Editing a minibinder against a DinB-like protein

The target, a DinB-like domain-containing protein from Bacillaceae: MLFHHQEFIRWAHSLNSLPKEEWHRPVEEGKWSIAEIVGHFEPWDEFVVNKRLPFLGTKEPLPHAPYPQMLNDESASKARTSEQSVVIERFILSREQLIESLEGIPPESWEQTLKPGNKEITLIEYLEGLAEHDLHHKREVDRALSKRNAGI

The starting minibinder, 94 residues long: SRDFDYFVEYLARFIERSDFSSGERRRLFRALRRFERALRRAERAGDRGSGRRRRRLRREFERLERMLSRFSPGPPPELIEALAQFEYEIERLR

The predicted pose of the binder on its target:
Amino acid sequence: MLFHHQEFIRWAHSLNSLPKEEWHRPVEEGKWSIAEIVGHFEPWDEFVVNKRLPFLGTKEPLPHAPYPQMLNDESASKARTSEQSVVIERFILSREQLIESLEGIPPESWEQTLKPGNKEITLIEYLEGLAEHDLHHKREVDRALSKRNAGI
Amino acid sequence: SRDFDYFVEYLARFIERSDFSSGERRRLFRALRRFERALRRAERAGDRGSGRRRRRLRREFERLERMLSRFSPGPPPELIEALAQFEYEIERLR
């Protein structure tokens, strides 16, 4: 798990080399740009770090999540108007905070569950979903960049 | 309500953007439309205490949720949190 996050940070950092035109181009017609994709990871990392991980093993209701559409629209807008290196740096910092939080979890706590709604999910399952979502977007970005280099 | 519109729009975009087959995508959109109709009937009737309309809405939500879980095993936190927020809002309809 930590290996994935370290590799994903390295991948994000490599995006600094993209021309601004490529950075802002949608990965596919009607989809987000690379900027918007990278930008949306930051607030979701912050949510996990601040509103989910500290509540492992508690019996109190978890804090409510923000409306996903609003959070995603806000982060996309911010990414479109921010410098490329700033968007990437903010994400890397948020992911480093996530790694630090994960490293602080006692071994016995990894078996604990979160209950965002009426269904429980183990911490491991929750974080595997996060990692798979990262890889989904990485494939989306890499595919778009590969096509542009081939002139497609 | 406006809150429900946000969540329905989020799910529609998630279904559109995710790596589903065309068949899976069609089934998911059909389930989403059924859920949306049940939701609007519950809102329009104004009988928030009606057990029948609330039970139907919950069944359609659970069907949609099961289908998402099956077609997207290991859902991202974003989807998990969206579904949890929908469930909370549905319970408030009464």

The site included the target's H64–Y67 loop, the helix beginning at P68, a largely hydrophobic patch around W44, F47, Y126 and L130, and a second loop around P116. The binder met it mainly with helices 1 and 4. All structures and outcomes here were predicted by computer, and none was checked by experiment. Each trial was made on, and compared with, the best design so far, called the template.

Trial 1. Y10->F + R17->D changed two helix 1 residues, which lay against target P68 and W32, respectively. In a word, the predicted result was better, and both edits entered the template. F10 kept target P68 and also reached Q69, while D17 grazed target K31 and H136. An acid may have suited that lysine's neighborhood better than arginine did, though neither edit was tested alone.

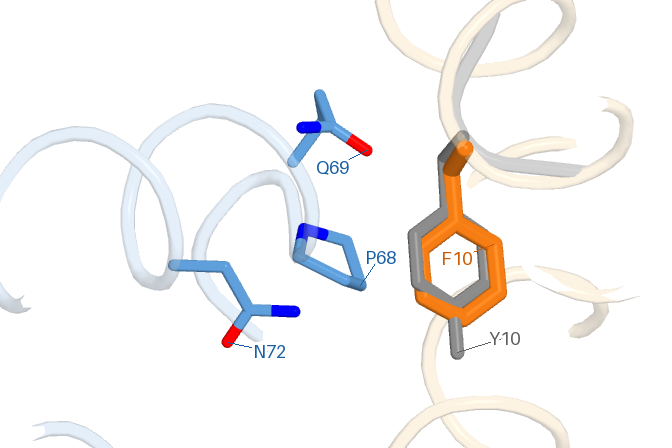
Y10->F beside target P68, Q69 and N72, with the old side chain gray, the new one orange and target residues blue. The close-ups each come from a single predicted structure, whose polar contacts are dashed; a bond that most other predictions lack is treated as absent in the text.

Trial 2. D3->I + P77->E + E81->V altered both contact helices. D3 had hydrogen-bonded to target Y67, and P77 had rested on target Y126 and L130. E81 had nestled against target W44, F47 and A65, with a salt bridge to R52 and a hydrogen bond to Y126. Introduced into the template, the edits produced a large loss in predicted binding and were dropped. The binder could not be placed reliably. Valine cannot make glutamate's polar bonds, and a charge at 77 may have suited its hydrophobic neighbors poorly.

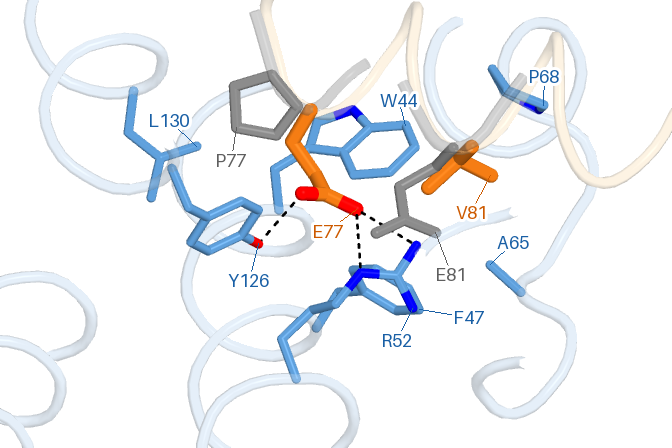
E81->V + P77->E with target W44, F47, R52, Y126 and L130.

Trial 3. D3->K + Q85->N + Y88->R replaced two partners of target Y67 and the tyrosine leaning on target H64. The computed call was that binding went up, and all three edits were kept. K3 still touched target Y67, without the hydrogen bond. N85 hydrogen-bonded to the target backbone at A65 and P66, and R88 did so at P116 while retaining H64. These backbone bonds plausibly fastened helix 4 to both target loops.

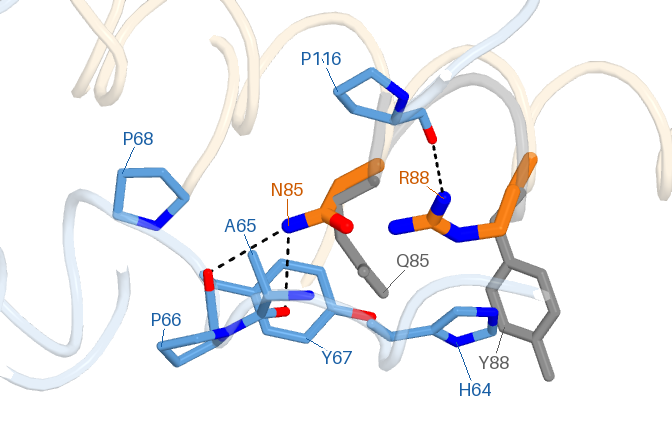
Q85->N + Y88->R with target H64, A65, P66, Y67 and P116.

Trial 4. D19->N + P75->L + P77->Y changed two loop residues and the proline opening helix 4. D19 had a hydrogen bond to target H136 and a salt bridge to R139, P75 grazed target G129, and P77 met target Y126 and L130. According to the prediction, this binder was far worse at holding the target, so the template stood. Y77 additionally reached target W44, V48 and H133, but N19 had no lasting partner. Losing the aspartate's bonds may have outweighed the wider packing.

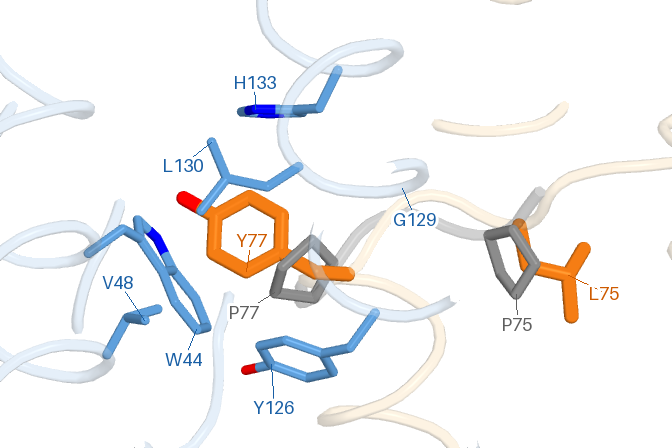
P77->Y + P75->L with target W44, V48, Y126, G129, L130 and H133.

Trial 5. D19->N + E78->I + R88->K repeated the edit facing target H136 and R139 and added two in helix 4. E78 had lain against target W44 and hydrogen-bonded to H40 and N72, while R88 spanned target H64 and P116. In brief, the prediction was far worse, and nothing was kept. I78 touched target W44 and P68, N19 again disengaged, and K88 only brushed its partners. Polar bonds vanished at all three positions, so any could have contributed.

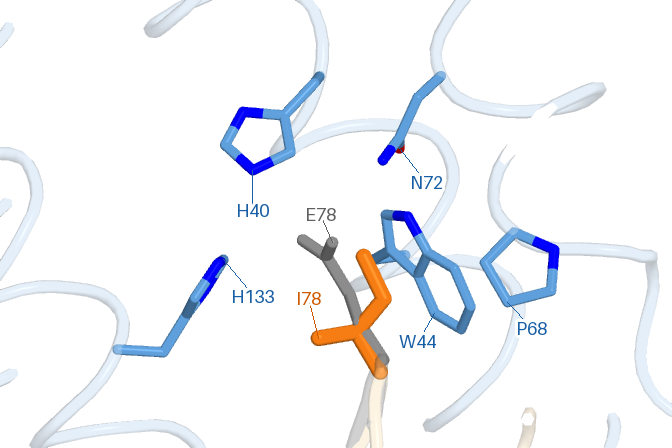
E78->I with target H40, W44, P68, N72 and H133.

Trial 6. P77->V + A82->V + N85->W + E89->W ran along helix 4. The old residues had met, in order, target Y126 and L130, P68, the A65–P66 backbone, and Y67. Placed in the template, the edits lowered predicted binding and were discarded. V77 added target G129 and H133, V82 stayed on target P68, W85 lay against target Y67 and P68, and W89 found no stable partner. The new packing probably failed to repay the hydrogen bonds lost at 85 and 89.

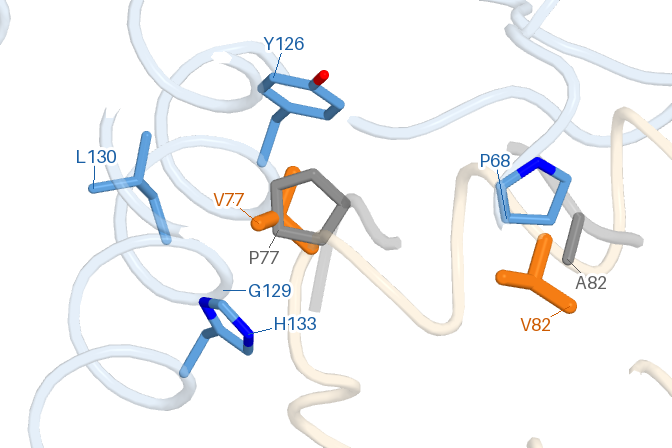
P77->V + A82->V with target P68, Y126, G129, L130 and H133.

Trial 7. E78->W + A82->W replaced the glutamate bonded to target H40 and N72 and the alanine beside target P68. The call was that modelled binding fell steeply, leaving the template unchanged. W78 met target W44 and hydrogen-bonded to H133, and W82 kept target P68. However, binder Y6 lost target Y67 and M70, and binder E9 lost target Q69, suggesting that bulk on helix 4 displaced helix 1.

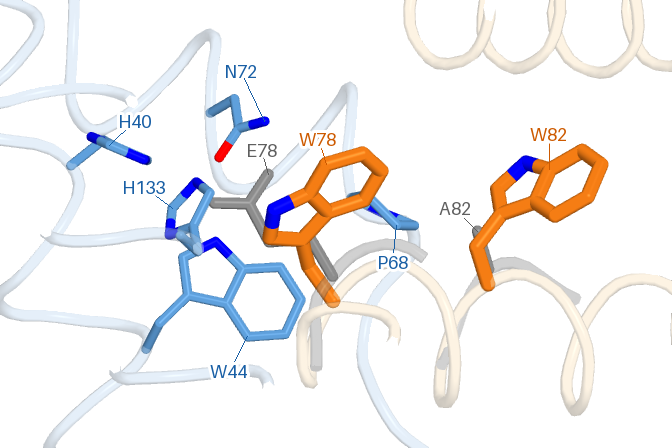
E78->W + A82->W with target H40, W44, P68, N72 and H133.

Trial 8. F10->L + E16->Q + D19->R altered the ring against target P68, a glutamate grazing target K31, and the aspartate paired with target R139. The prediction made this binder worse at holding the target, and it was set aside. L10 kept target P68, Q16 made no lasting contact, and R19 sat near target R139. Turning an attraction into a repulsion likely contributed.

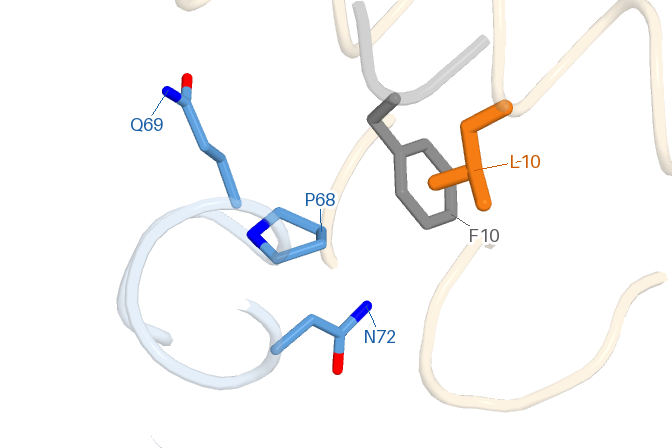
F10->L with target P68, Q69 and N72.

Trial 9. E9->D + E78->K + E81->D changed three glutamates. E9 had touched target Q69 near D73, E78 had bonded to target H40 and N72, and E81 to target R52 and Y126. The short verdict from the prediction was much worse, and the template stayed. No dependable bound arrangement emerged. D81 preserved the charge but may have lacked the reach, although the charge reversal at 78 could equally have been responsible.

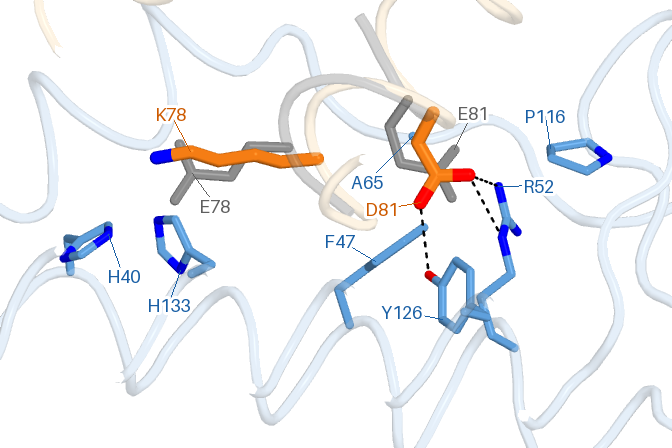
E81->D + E78->K with target H40, F47, R52, Y126 and H133.

Trial 10. Y6->F + E81->Y + E87->H replaced the tyrosine against target Y67, Q69 and M70, the partner of target R52, and a glutamate bonded to the backbone of target N118. In the template, these edits caused a large predicted loss and were rejected. Again the binder's position was uncertain. Valine, aspartate and now tyrosine at 81 had each accompanied this result, pointing to a need for glutamate without isolating it.

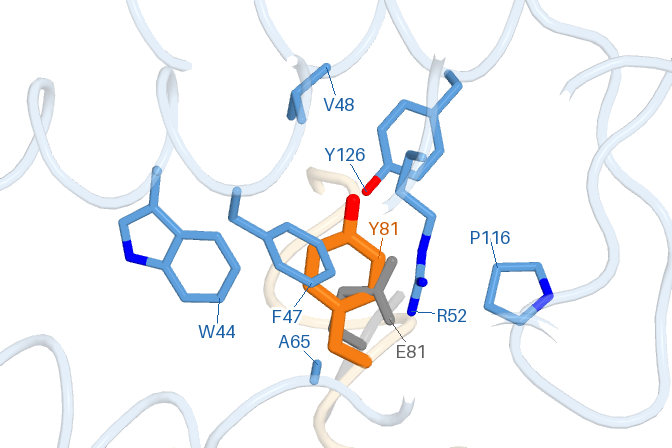
E81->Y laid onto the earlier design's pose, with target W44, F47, V48, R52 and Y126.

Trial 11. P77->I + E78->K + A82->M revisited the residues facing target Y126, H40 and P68, respectively. The computed call was that binding went sharply down, so no edit carried forward. I77 added target G129 and H133, K78 hydrogen-bonded to target H40 and H133, and M82 reached target Y67. Meanwhile, binder E9 lost target Q69 and binder D17 lost its backbone bond to target H136. Local gains apparently came at the expense of helix 1.

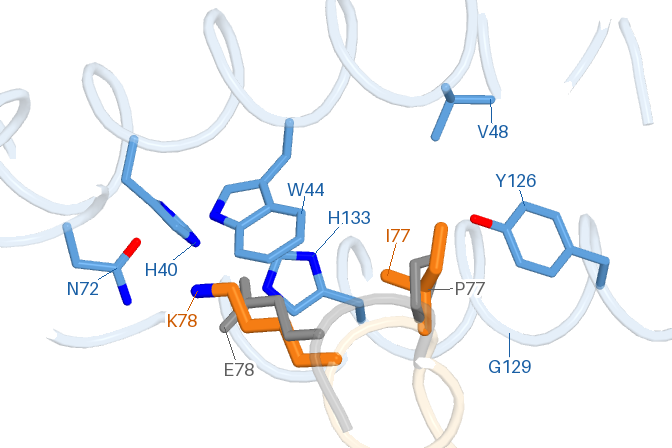
E78->K + P77->I with target H40, W44, N72, Y126, G129 and H133.

Trial 12. Y6->L + E87->D shortened the side chains facing target Y67, Q69 and M70 from helix 1 and target N118 from helix 4. By prediction, the binder held the target about as well as before, and the template was retained. L6 kept target Q69 and M70, while D87 only skimmed target N118. Neither the ring at 6 nor the hydrogen bond at 87 seemed essential.

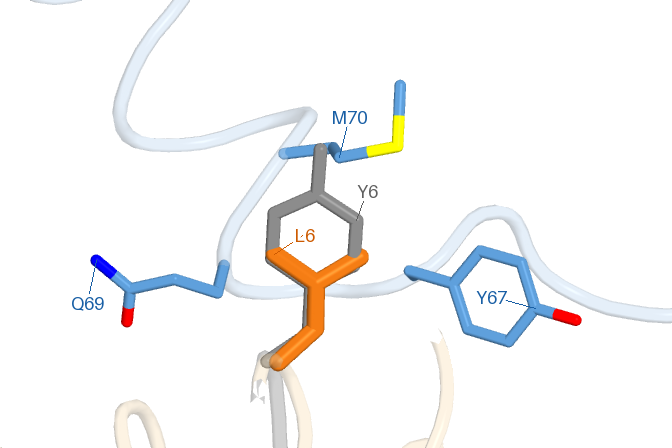
Y6->L with target Y67, Q69 and M70.

Trial 13. E9->L + I80->L changed the acid near target Q69 and D73 and the isoleucine against target P116 and Y126. In a word, the prediction was worse, and both edits were dropped. L9 kept target Q69 without the like-charge pairing, and L80 added target I121. These contacts did not explain the loss.

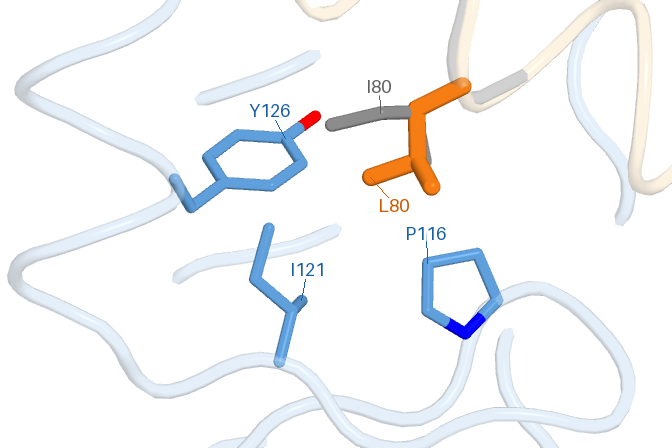
I80->L with target P116, I121 and Y126.

Trial 14. Y6->T + E78->I + A82->I put beta-branched residues where Y6 had met target Y67, Q69 and M70, E78 had bonded to target H40 and N72, and A82 had touched target P68. Added to the template, they produced a large loss in expected binding and were not kept. T6 retained only target Q69, I78 lay against target W44 and H133, and I82 held target P68 while binder F10 lost it. Missing hydrogen bonds and crowding around that proline were plausible causes.

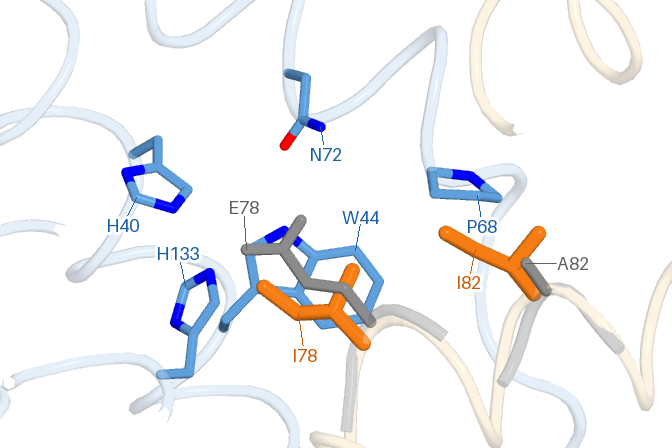
E78->I + A82->I with target H40, W44, P68, N72 and H133.

Trial 15. Y6->L + E16->D + F20->L + G74->K changed the same tyrosine, the glutamate grazing target K31, and two loop residues. F20 had no regular partner, and G74 brushed target G129. The call was that predicted binding went up, and all four edits were adopted. L6 touched target Y67, Q69 and M70, and the loop contacts were unchanged. D16 gained a salt bridge and a backbone hydrogen bond with target K31, a plausible source of the gain, though no variant isolated it.

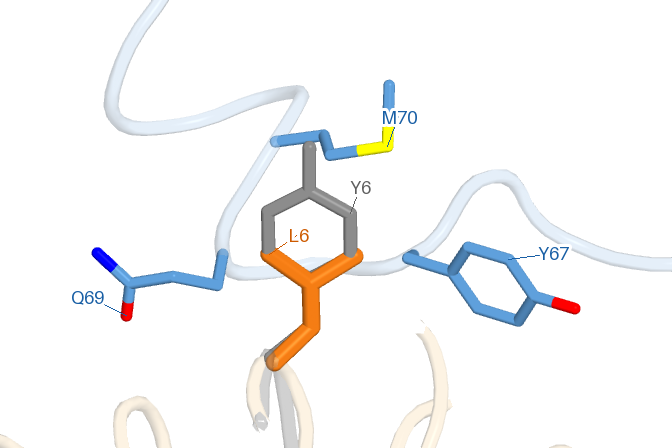
Y6->L with target Y67, Q69 and M70.

The best design came from trial 15 and carried D3->K + Y6->L + Y10->F + E16->D + R17->D + F20->L + G74->K + Q85->N + Y88->R. It was predicted to bind far better than the start, with a confidently modelled interface.

Its sequence: SRKFDLFVEFLARFIDDSDLSSGERRRLFRALRRFERALRRAERAGDRGSGRRRRRLRREFERLERMLSRFSPKPPPELIEALANFEREIERLR

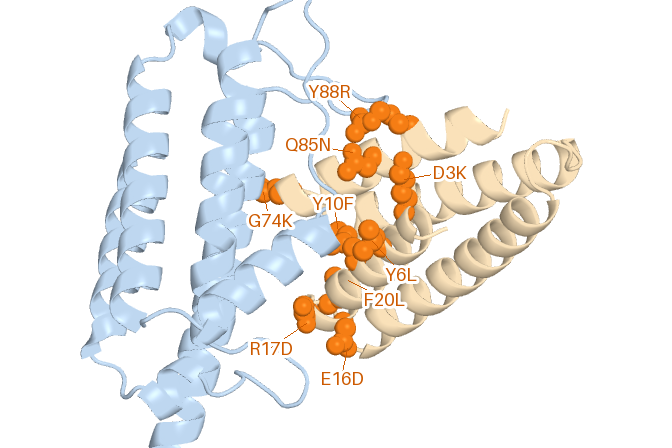
The final complex, with the target pale blue, the binder pale orange and side chains that differ from the start as orange spheres.

For this target, the predictions favored precise polar bonds along binder helix 4: glutamate at 81 for target R52 and Y126, glutamate at 78 for target H40 and N72, and asparagine at 85 and arginine at 88 for the target's loop backbones. Around these, they favored binder P77, I80 and a small A82, with hydrophobic residues at 6 and 10 against target Y67–M70. Aspartates at binder positions 16, 17 and 19 complemented target K31, H136 and R139. Because edits came in groups, each preference remained an inference. The changes to avoid, by these predictions, were replacing binder E81 or E78, removing the negative charge at 19, and enlarging 77 or 82, even where that added contacts.